# Mutations in an antibody Fv modelled against a Bacillota thioredoxin family protein

The target is a thioredoxin family protein from Bacillota. Its site comprises one face of the C-terminal helix, the tail beyond it, and neighbouring strands and loops. All structures here are computed, and every statement about binding is a prediction from the modelled interface, not a measurement.

Target sequence: MRYFAKDENIKKLIHANRVVIMQFGNNSCAPCAAVMAKLEAWRKKHSEVPMYYIPVEEFPNLSAQHGIFSIPAVCLYIDGKCALKIAGYFSLEEFLKKTERYLSIMQNQ

Starting Fv: VH: EVKLEESGGGLVQPGGSMKLSCAASGFLINEVVIDWVRQSPEKGLEWVAEIFRESDGPAIHYAESVKGRFTVSRDDSKSSVYLQMNSLRAEDTGIYYCSGRPGDYWGQGTLVTVSA VL: QVVLTQSPGIMSASPGEKVTITCSASSSVSSMYWFQQKPGTSPKLWIYSTSVLVSGVPARFRGSGSGTSYSLTISRMEAEDAATYYCQQLWSDPLTFGGGTKLEIK

Residues are numbered sequentially along each chain, not by an antibody convention, and Fv residues are marked heavy or light. Each trial mutates the best design so far, called the template, and is compared with it.

## Trial 1

Heavy Asp56 to Ala with light Ser31 to Asn is predicted to bind better, and becomes the template. The CDR-H2 aspartate sat close to target Glu100, and alanine keeps that packing without the like charge. Light Asn31, like the serine, only grazes target Tyr102. Relief of repulsion is a plausible cause, though the mutations are not separated.

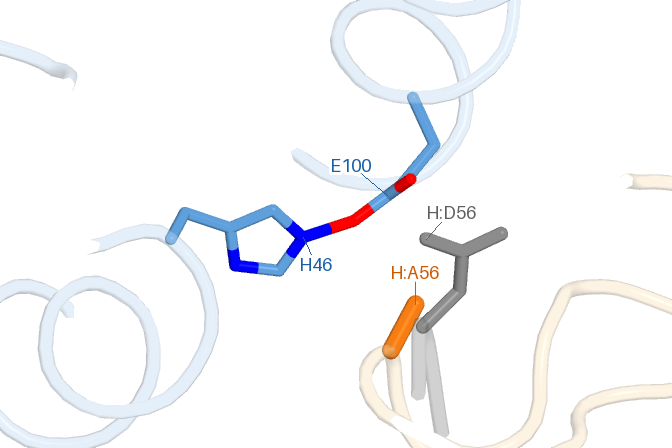
Heavy Asp56 to Ala near target His46 and Glu100, with the old side chain gray, the new one orange and target residues blue. Only one of the repeated predictions is pictured each time, with dashes for its possible hydrogen bonds; only those that persist from model to model count as bonds in the text.

## Trial 2

With heavy Phe52 to Pro and heavy Ala56 to Arg, predicted binding is far worse, and the variant cannot be placed reliably. Phe52 lay against target Lys97, Glu100 and Arg101. Proline removes that broad ring and may distort CDR-H2, but the bulky arginine could also be responsible.

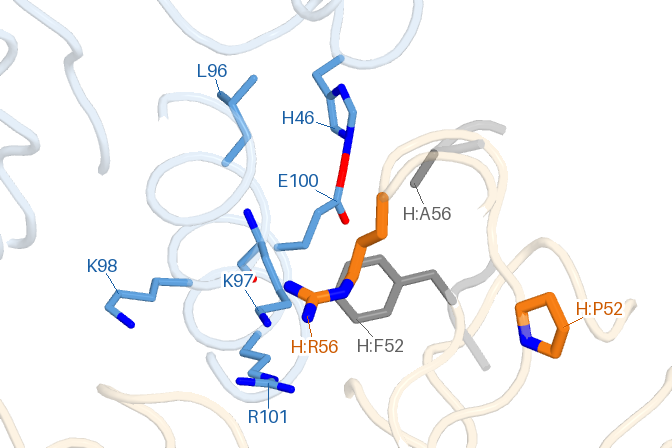
Heavy Phe52 to Pro and Ala56 to Arg, overlaid on the template's pose, near target Lys97, Glu100 and Arg101.

## Trial 3

Light Tyr33 to Pro is predicted to bind better and is carried forward. The CDR-L1 tyrosine packed against target Tyr102 and Ile105, whereas proline reaches only Ile105. Light Leu45 gains contact with target Gln107, and heavy Ala56 leaves target Glu100. The contacts do not clearly explain the gain, though a smaller residue may let the helix settle differently.

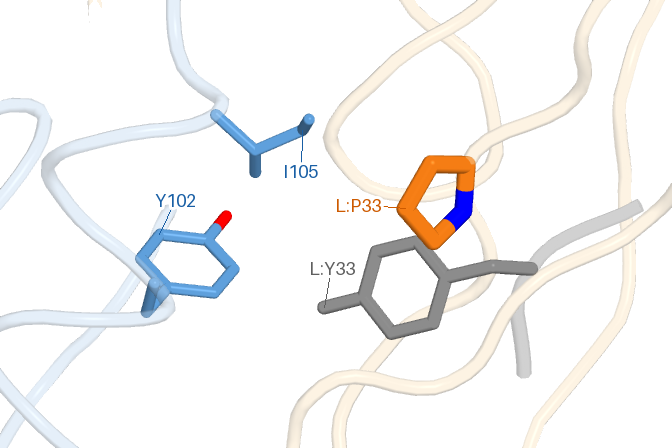
Light Tyr33 to Pro beside target Tyr102 and Ile105.

## Trial 4

Heavy Arg101 to Asn is predicted to bind far worse, with no dependable pose. This CDR-H3 arginine packed against target Ser104 and hydrogen bonded to it. Asparagine is probably too short to cover the same surface.

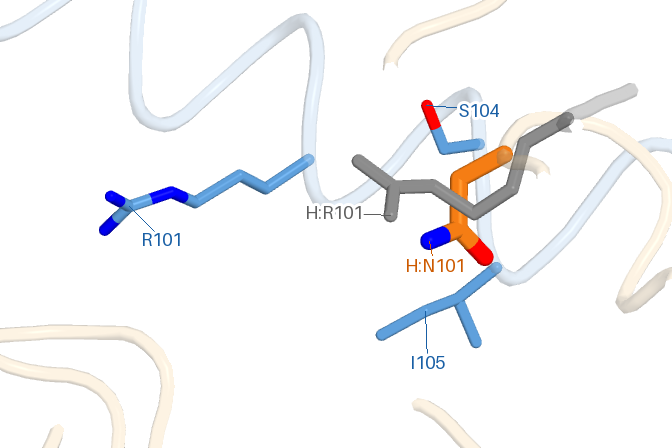
Heavy Arg101 to Asn near target Arg101, Ser104 and Ile105.

## Trial 5

Heavy Glu50 to Asp leaves predicted binding about the same, so the template stays. Either acid forms a salt bridge from CDR-H2 to target Arg101, suggesting that the pairing tolerates a shorter side chain.

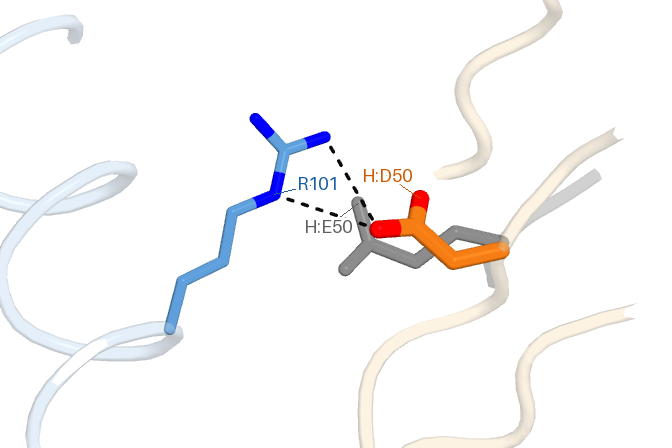
Heavy Glu50 to Asp beside target Arg101.

## Trial 6

Light Leu90 to Val with light Ser92 to Ala is predicted to bind worse. In CDR-L3, leucine reached both target Arg101 and Ile105, but valine reaches only the arginine. Light residue 92 skims target Lys98 and Arg101 in either form, so lost hydrophobic packing is the likelier cause.

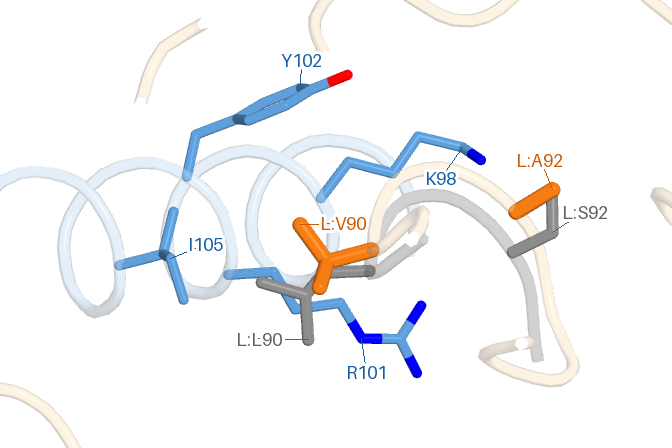
Light Leu90 to Val and Ser92 to Ala near target Lys98, Arg101, Tyr102 and Ile105.

## Trial 7

A variant combining heavy Glu54 to Asp and light Leu90 to Asp is predicted to bind far worse, and its placement is uncertain. Heavy Glu54 had no consistent target contact. Suspicion falls on light Asp90, which would put a charge where leucine met nonpolar target Ile105.

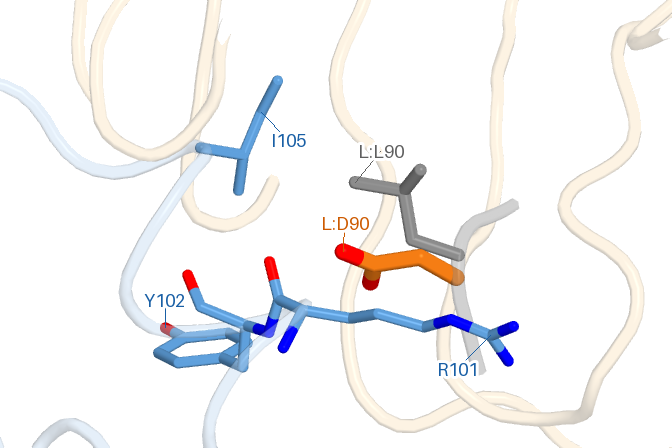
Light Leu90 to Asp, overlaid on the template's pose, near target Arg101, Tyr102 and Ile105.

## Trial 8

Heavy Val33 to Lys with light Trp91 to Asn is predicted to bind better, giving a new template. In CDR-H1, valine only brushed target Glu100, while lysine packs against target Ser104. Light Asn91 gives up the tryptophan's packing on target Ala83, Leu84 and Lys98, keeps the backbone hydrogen bond to Lys98, and adds a hydrogen bond to target Tyr102.

Elsewhere, the backbones of heavy Gly103 and light Ser30 gain hydrogen bonds to target Gln107 and Tyr102 respectively, while heavy Arg101 loses its bond to target Ser104. The new polar contacts may outweigh the losses, but neither mutation can be credited alone.

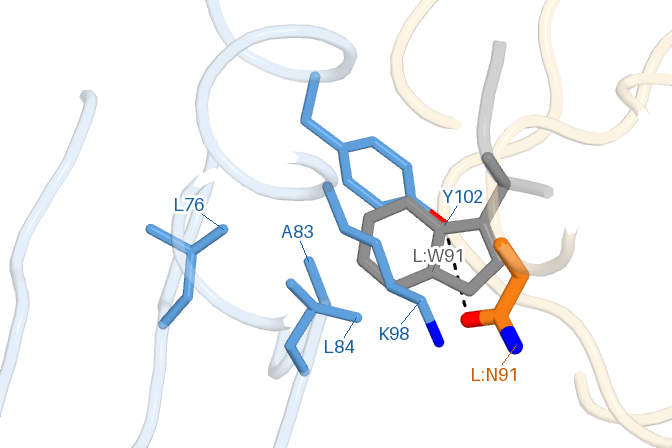
Light Trp91 to Asn near target Ala83, Leu84, Lys98 and Tyr102.

## Trial 9

Predicted binding is worse for heavy Arg101 to Asn with light Val54 to Pro. Asparagine keeps the arginine's packing on target Ser104 but misses Ile105, and the CDR-L2 proline loses a marginal contact with target Gln107. The backbone hydrogen bonds from heavy Gly103 and light Ser30 also disappear.

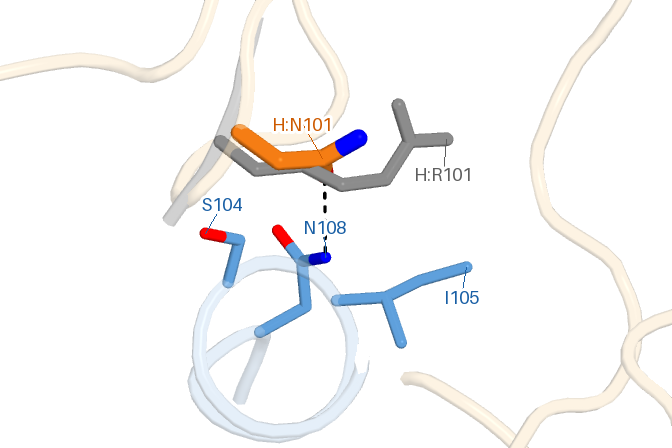
Heavy Arg101 to Asn near target Ser104, Ile105 and Asn108.

## Trial 10

Heavy Arg101 to Asn, alone on the present template, is predicted to bind far worse. The side chain leaves target Ser104 and Ile105 for Gln107, and the same backbone bonds are lost. New hydrogen bonds from heavy Asp104 and Tyr105 to the target's tail do not compensate. Why the penalty is milder alongside light Pro54 is unclear.

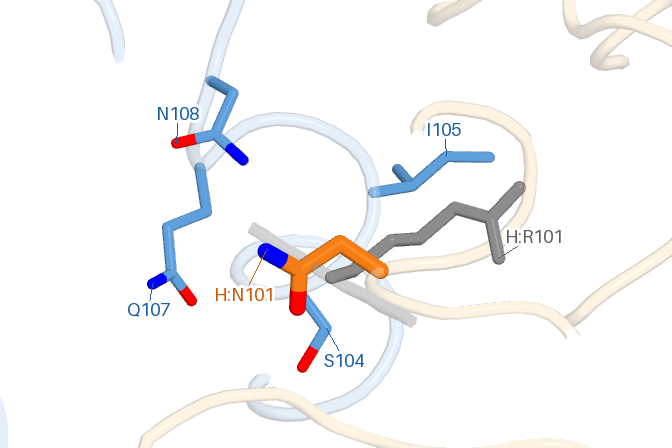
Heavy Arg101 to Asn near target Ser104, Ile105, Gln107 and Asn108.

## Trial 11

Together, heavy Glu31 to Asn and light Val54 to Pro are predicted to bind worse. Heavy residue 31 makes no lasting contact in either form, and proline packs against target Gln107, which valine only grazed. The cost may be indirect: heavy Arg53 loses its salt bridge to target Glu100, and light Ser49 its hydrogen bond to target Asp79.

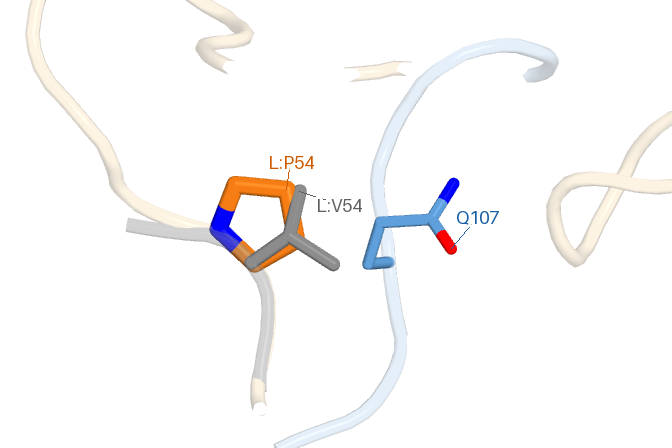
Light Val54 to Pro beside target Gln107.

## Trial 12

Heavy Glu50 to Ser with light Leu95 to Lys is predicted to bind far worse and yields no trustworthy pose. Both original residues engaged target Arg101, by a salt bridge and by packing respectively. Removing the acid while adding a positive charge probably makes this pocket inhospitable to arginine.

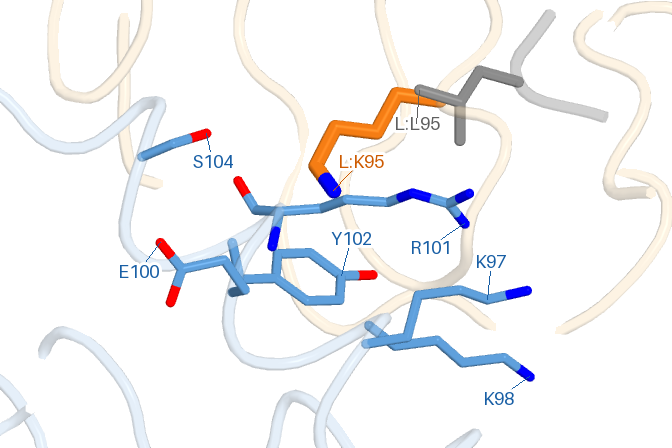
Light Leu95 to Lys, overlaid on the template's pose, near target Lys97, Lys98, Arg101 and Tyr102.

## Trial 13

For heavy Gly103 to Gln, the prediction is worse binding. The glycine backbone hydrogen bonded to target Gln107, whereas glutamine only skims Gln107 and Asn108. Heavy Pro102 takes over the bond, but heavy Arg53 loses one to target His46. A side chain here may shift CDR-H3 unfavourably.

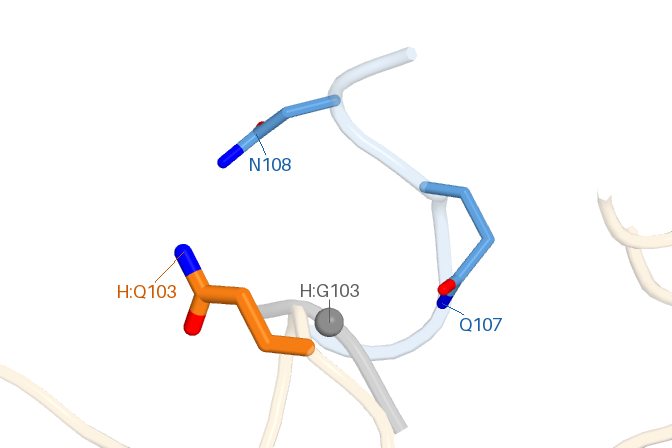
Heavy Gly103 to Gln near target Gln107 and Asn108.

## Trial 14

Heavy Phe52 to Ile with light Asp93 to Tyr is predicted to bind far worse, without a reliable pose. The aspartate, although near target Glu94, formed salt bridges with target Lys97 and Arg101, and the phenylalanine packed against both. Losing either the charge or the flat ring could explain the result.

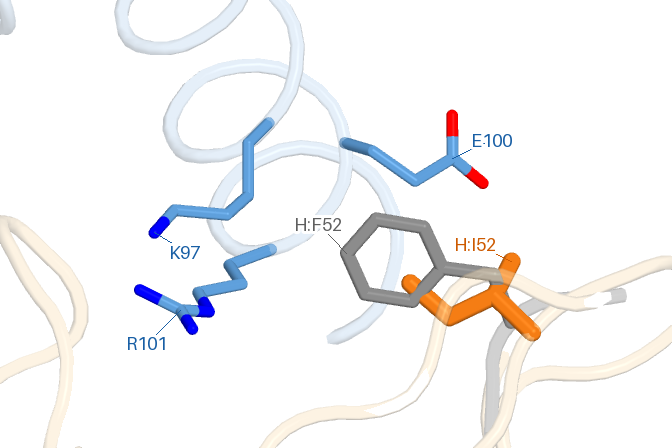
Heavy Phe52 to Ile, overlaid on the template's pose, near target Lys97, Glu100 and Arg101.

## Trial 15

With heavy Asp104 to Glu and light Tyr48 to Thr, the Fv is predicted to bind far worse. The framework tyrosine packed against target Met106 and Gln107 and hydrogen bonded to Arg18, Gln109 and the Gln107 backbone. Threonine manages only a bond to the target Ile105 backbone. Heavy Asp104 had just a faint contact with target Gln107, which glutamate loses, so the tyrosine probably matters more.

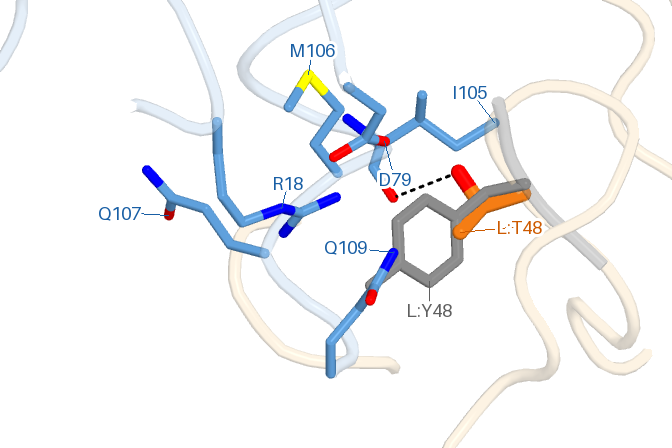
Light Tyr48 to Thr near target Arg18, Ile105, Met106, Gln107 and Gln109.

## Trial 16

Heavy Arg101 to Phe with light Gln88 to Phe is predicted to bind worse. Heavy Phe101 still covers target Ser104 and Ile105, and light Phe88 packs against Ile105, which glutamine hardly reached. However, the backbone bonds from heavy Gly103 and light Ser30 are lost, suggesting that the rings disturb the surrounding fit.

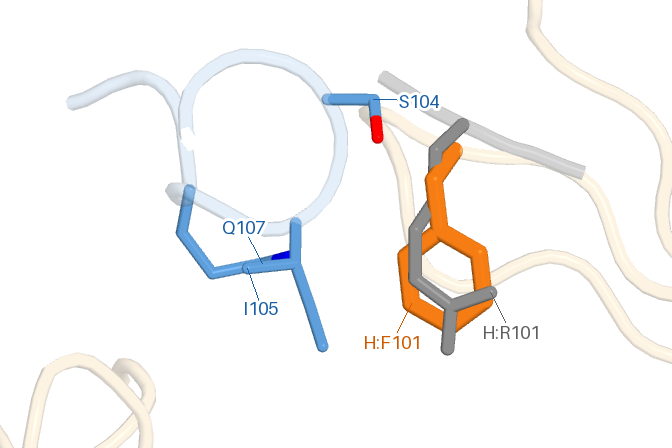
Heavy Arg101 to Phe near target Ser104, Ile105 and Gln107.

## Trial 17

Heavy Ala56 to Asp with light Asn31 to Ser, reversing trial 1, is predicted to bind far worse. In this template, light Asn31 packs against target Ala83 and Tyr102, while serine only grazes Tyr102. Aspartate loses the alanine's packing on target Glu100, and heavy Arg53 releases target Glu100 and His46. Both repulsion and lost packing may contribute.

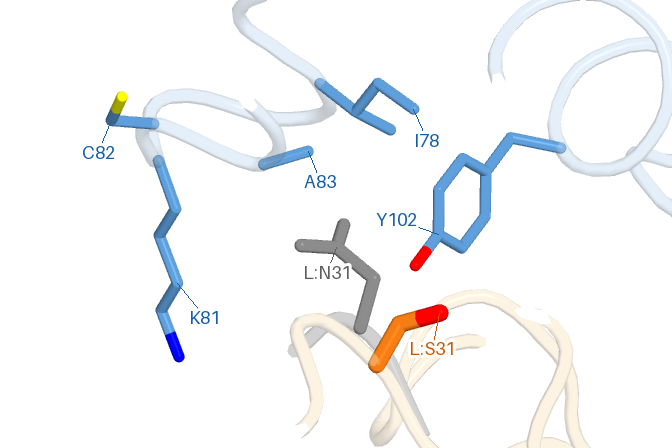
Light Asn31 to Ser near target Cys82, Ala83 and Tyr102.

## Trial 18

Light Ser30 to Tyr with light Ser51 to Asn is predicted to bind worse. Ser30 hydrogen bonded to target Tyr102 and the Ala83 backbone, but tyrosine keeps only the packing on Ala83 and is probably too large for that arrangement. Light residue 51 stays at the fringe of target Lys81, while light Ser49 loses its bond to target Asp79.

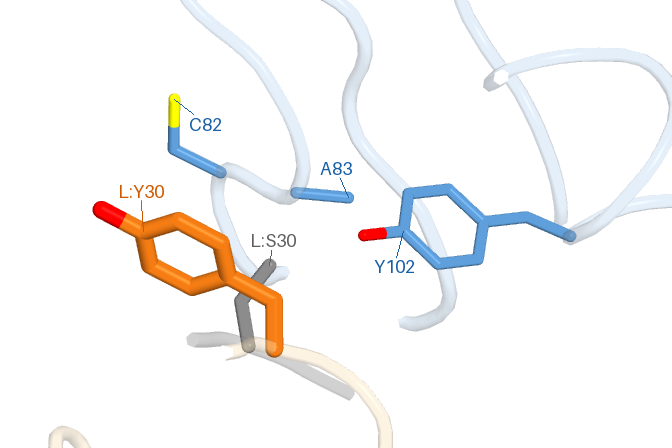
Light Ser30 to Tyr near target Cys82, Ala83 and Tyr102.

## The best design and what the target favours

The best design comes from trial 8 and is predicted to bind far better than the start, with a confidently modelled interface. It carries heavy Val33 to Lys and Asp56 to Ala, and light Ser31 to Asn, Tyr33 to Pro and Trp91 to Asn.

Final Fv: VH: EVKLEESGGGLVQPGGSMKLSCAASGFLINEVKIDWVRQSPEKGLEWVAEIFRESAGPAIHYAESVKGRFTVSRDDSKSSVYLQMNSLRAEDTGIYYCSGRPGDYWGQGTLVTVSA VL: QVVLTQSPGIMSASPGEKVTITCSASSSVSNMPWFQQKPGTSPKLWIYSTSVLVSGVPARFRGSGSGTSYSLTISRMEAEDAATYYCQQLNSDPLTFGGGTKLEIK

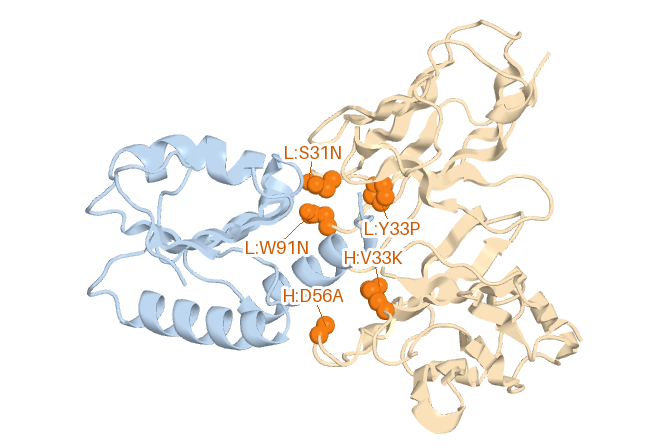
The final complex, with the target pale blue, the Fv pale orange and side chains that differ from the start as orange spheres.

Around target Lys97 and Arg101, the predictions favour acids and close packing: Glu or Asp at heavy 50, Asp at light 93, Phe at heavy 52 and Leu at light 95. Near target Glu100 they favour neutral heavy Ala56 and the salt bridge from heavy Arg53. Target Ser104 and Ile105 suit the long side chains of heavy Lys33 and Arg101, with nonpolar light Pro33 and Leu90 against Ile105. Target Ala83 and Tyr102 suit small polar residues, namely light Ser30, Asn31 and Asn91. The tail is held by light Tyr48 and the backbone of heavy Gly103.

The clearest single mutations to avoid are Asn at heavy 101 and Gln at heavy 103. Paired mutations also argue, less directly, against acids beside target Glu100 or Ile105, positive charge beside target Arg101, bulk at light 30, and loss of the rings at heavy 52 and light 48.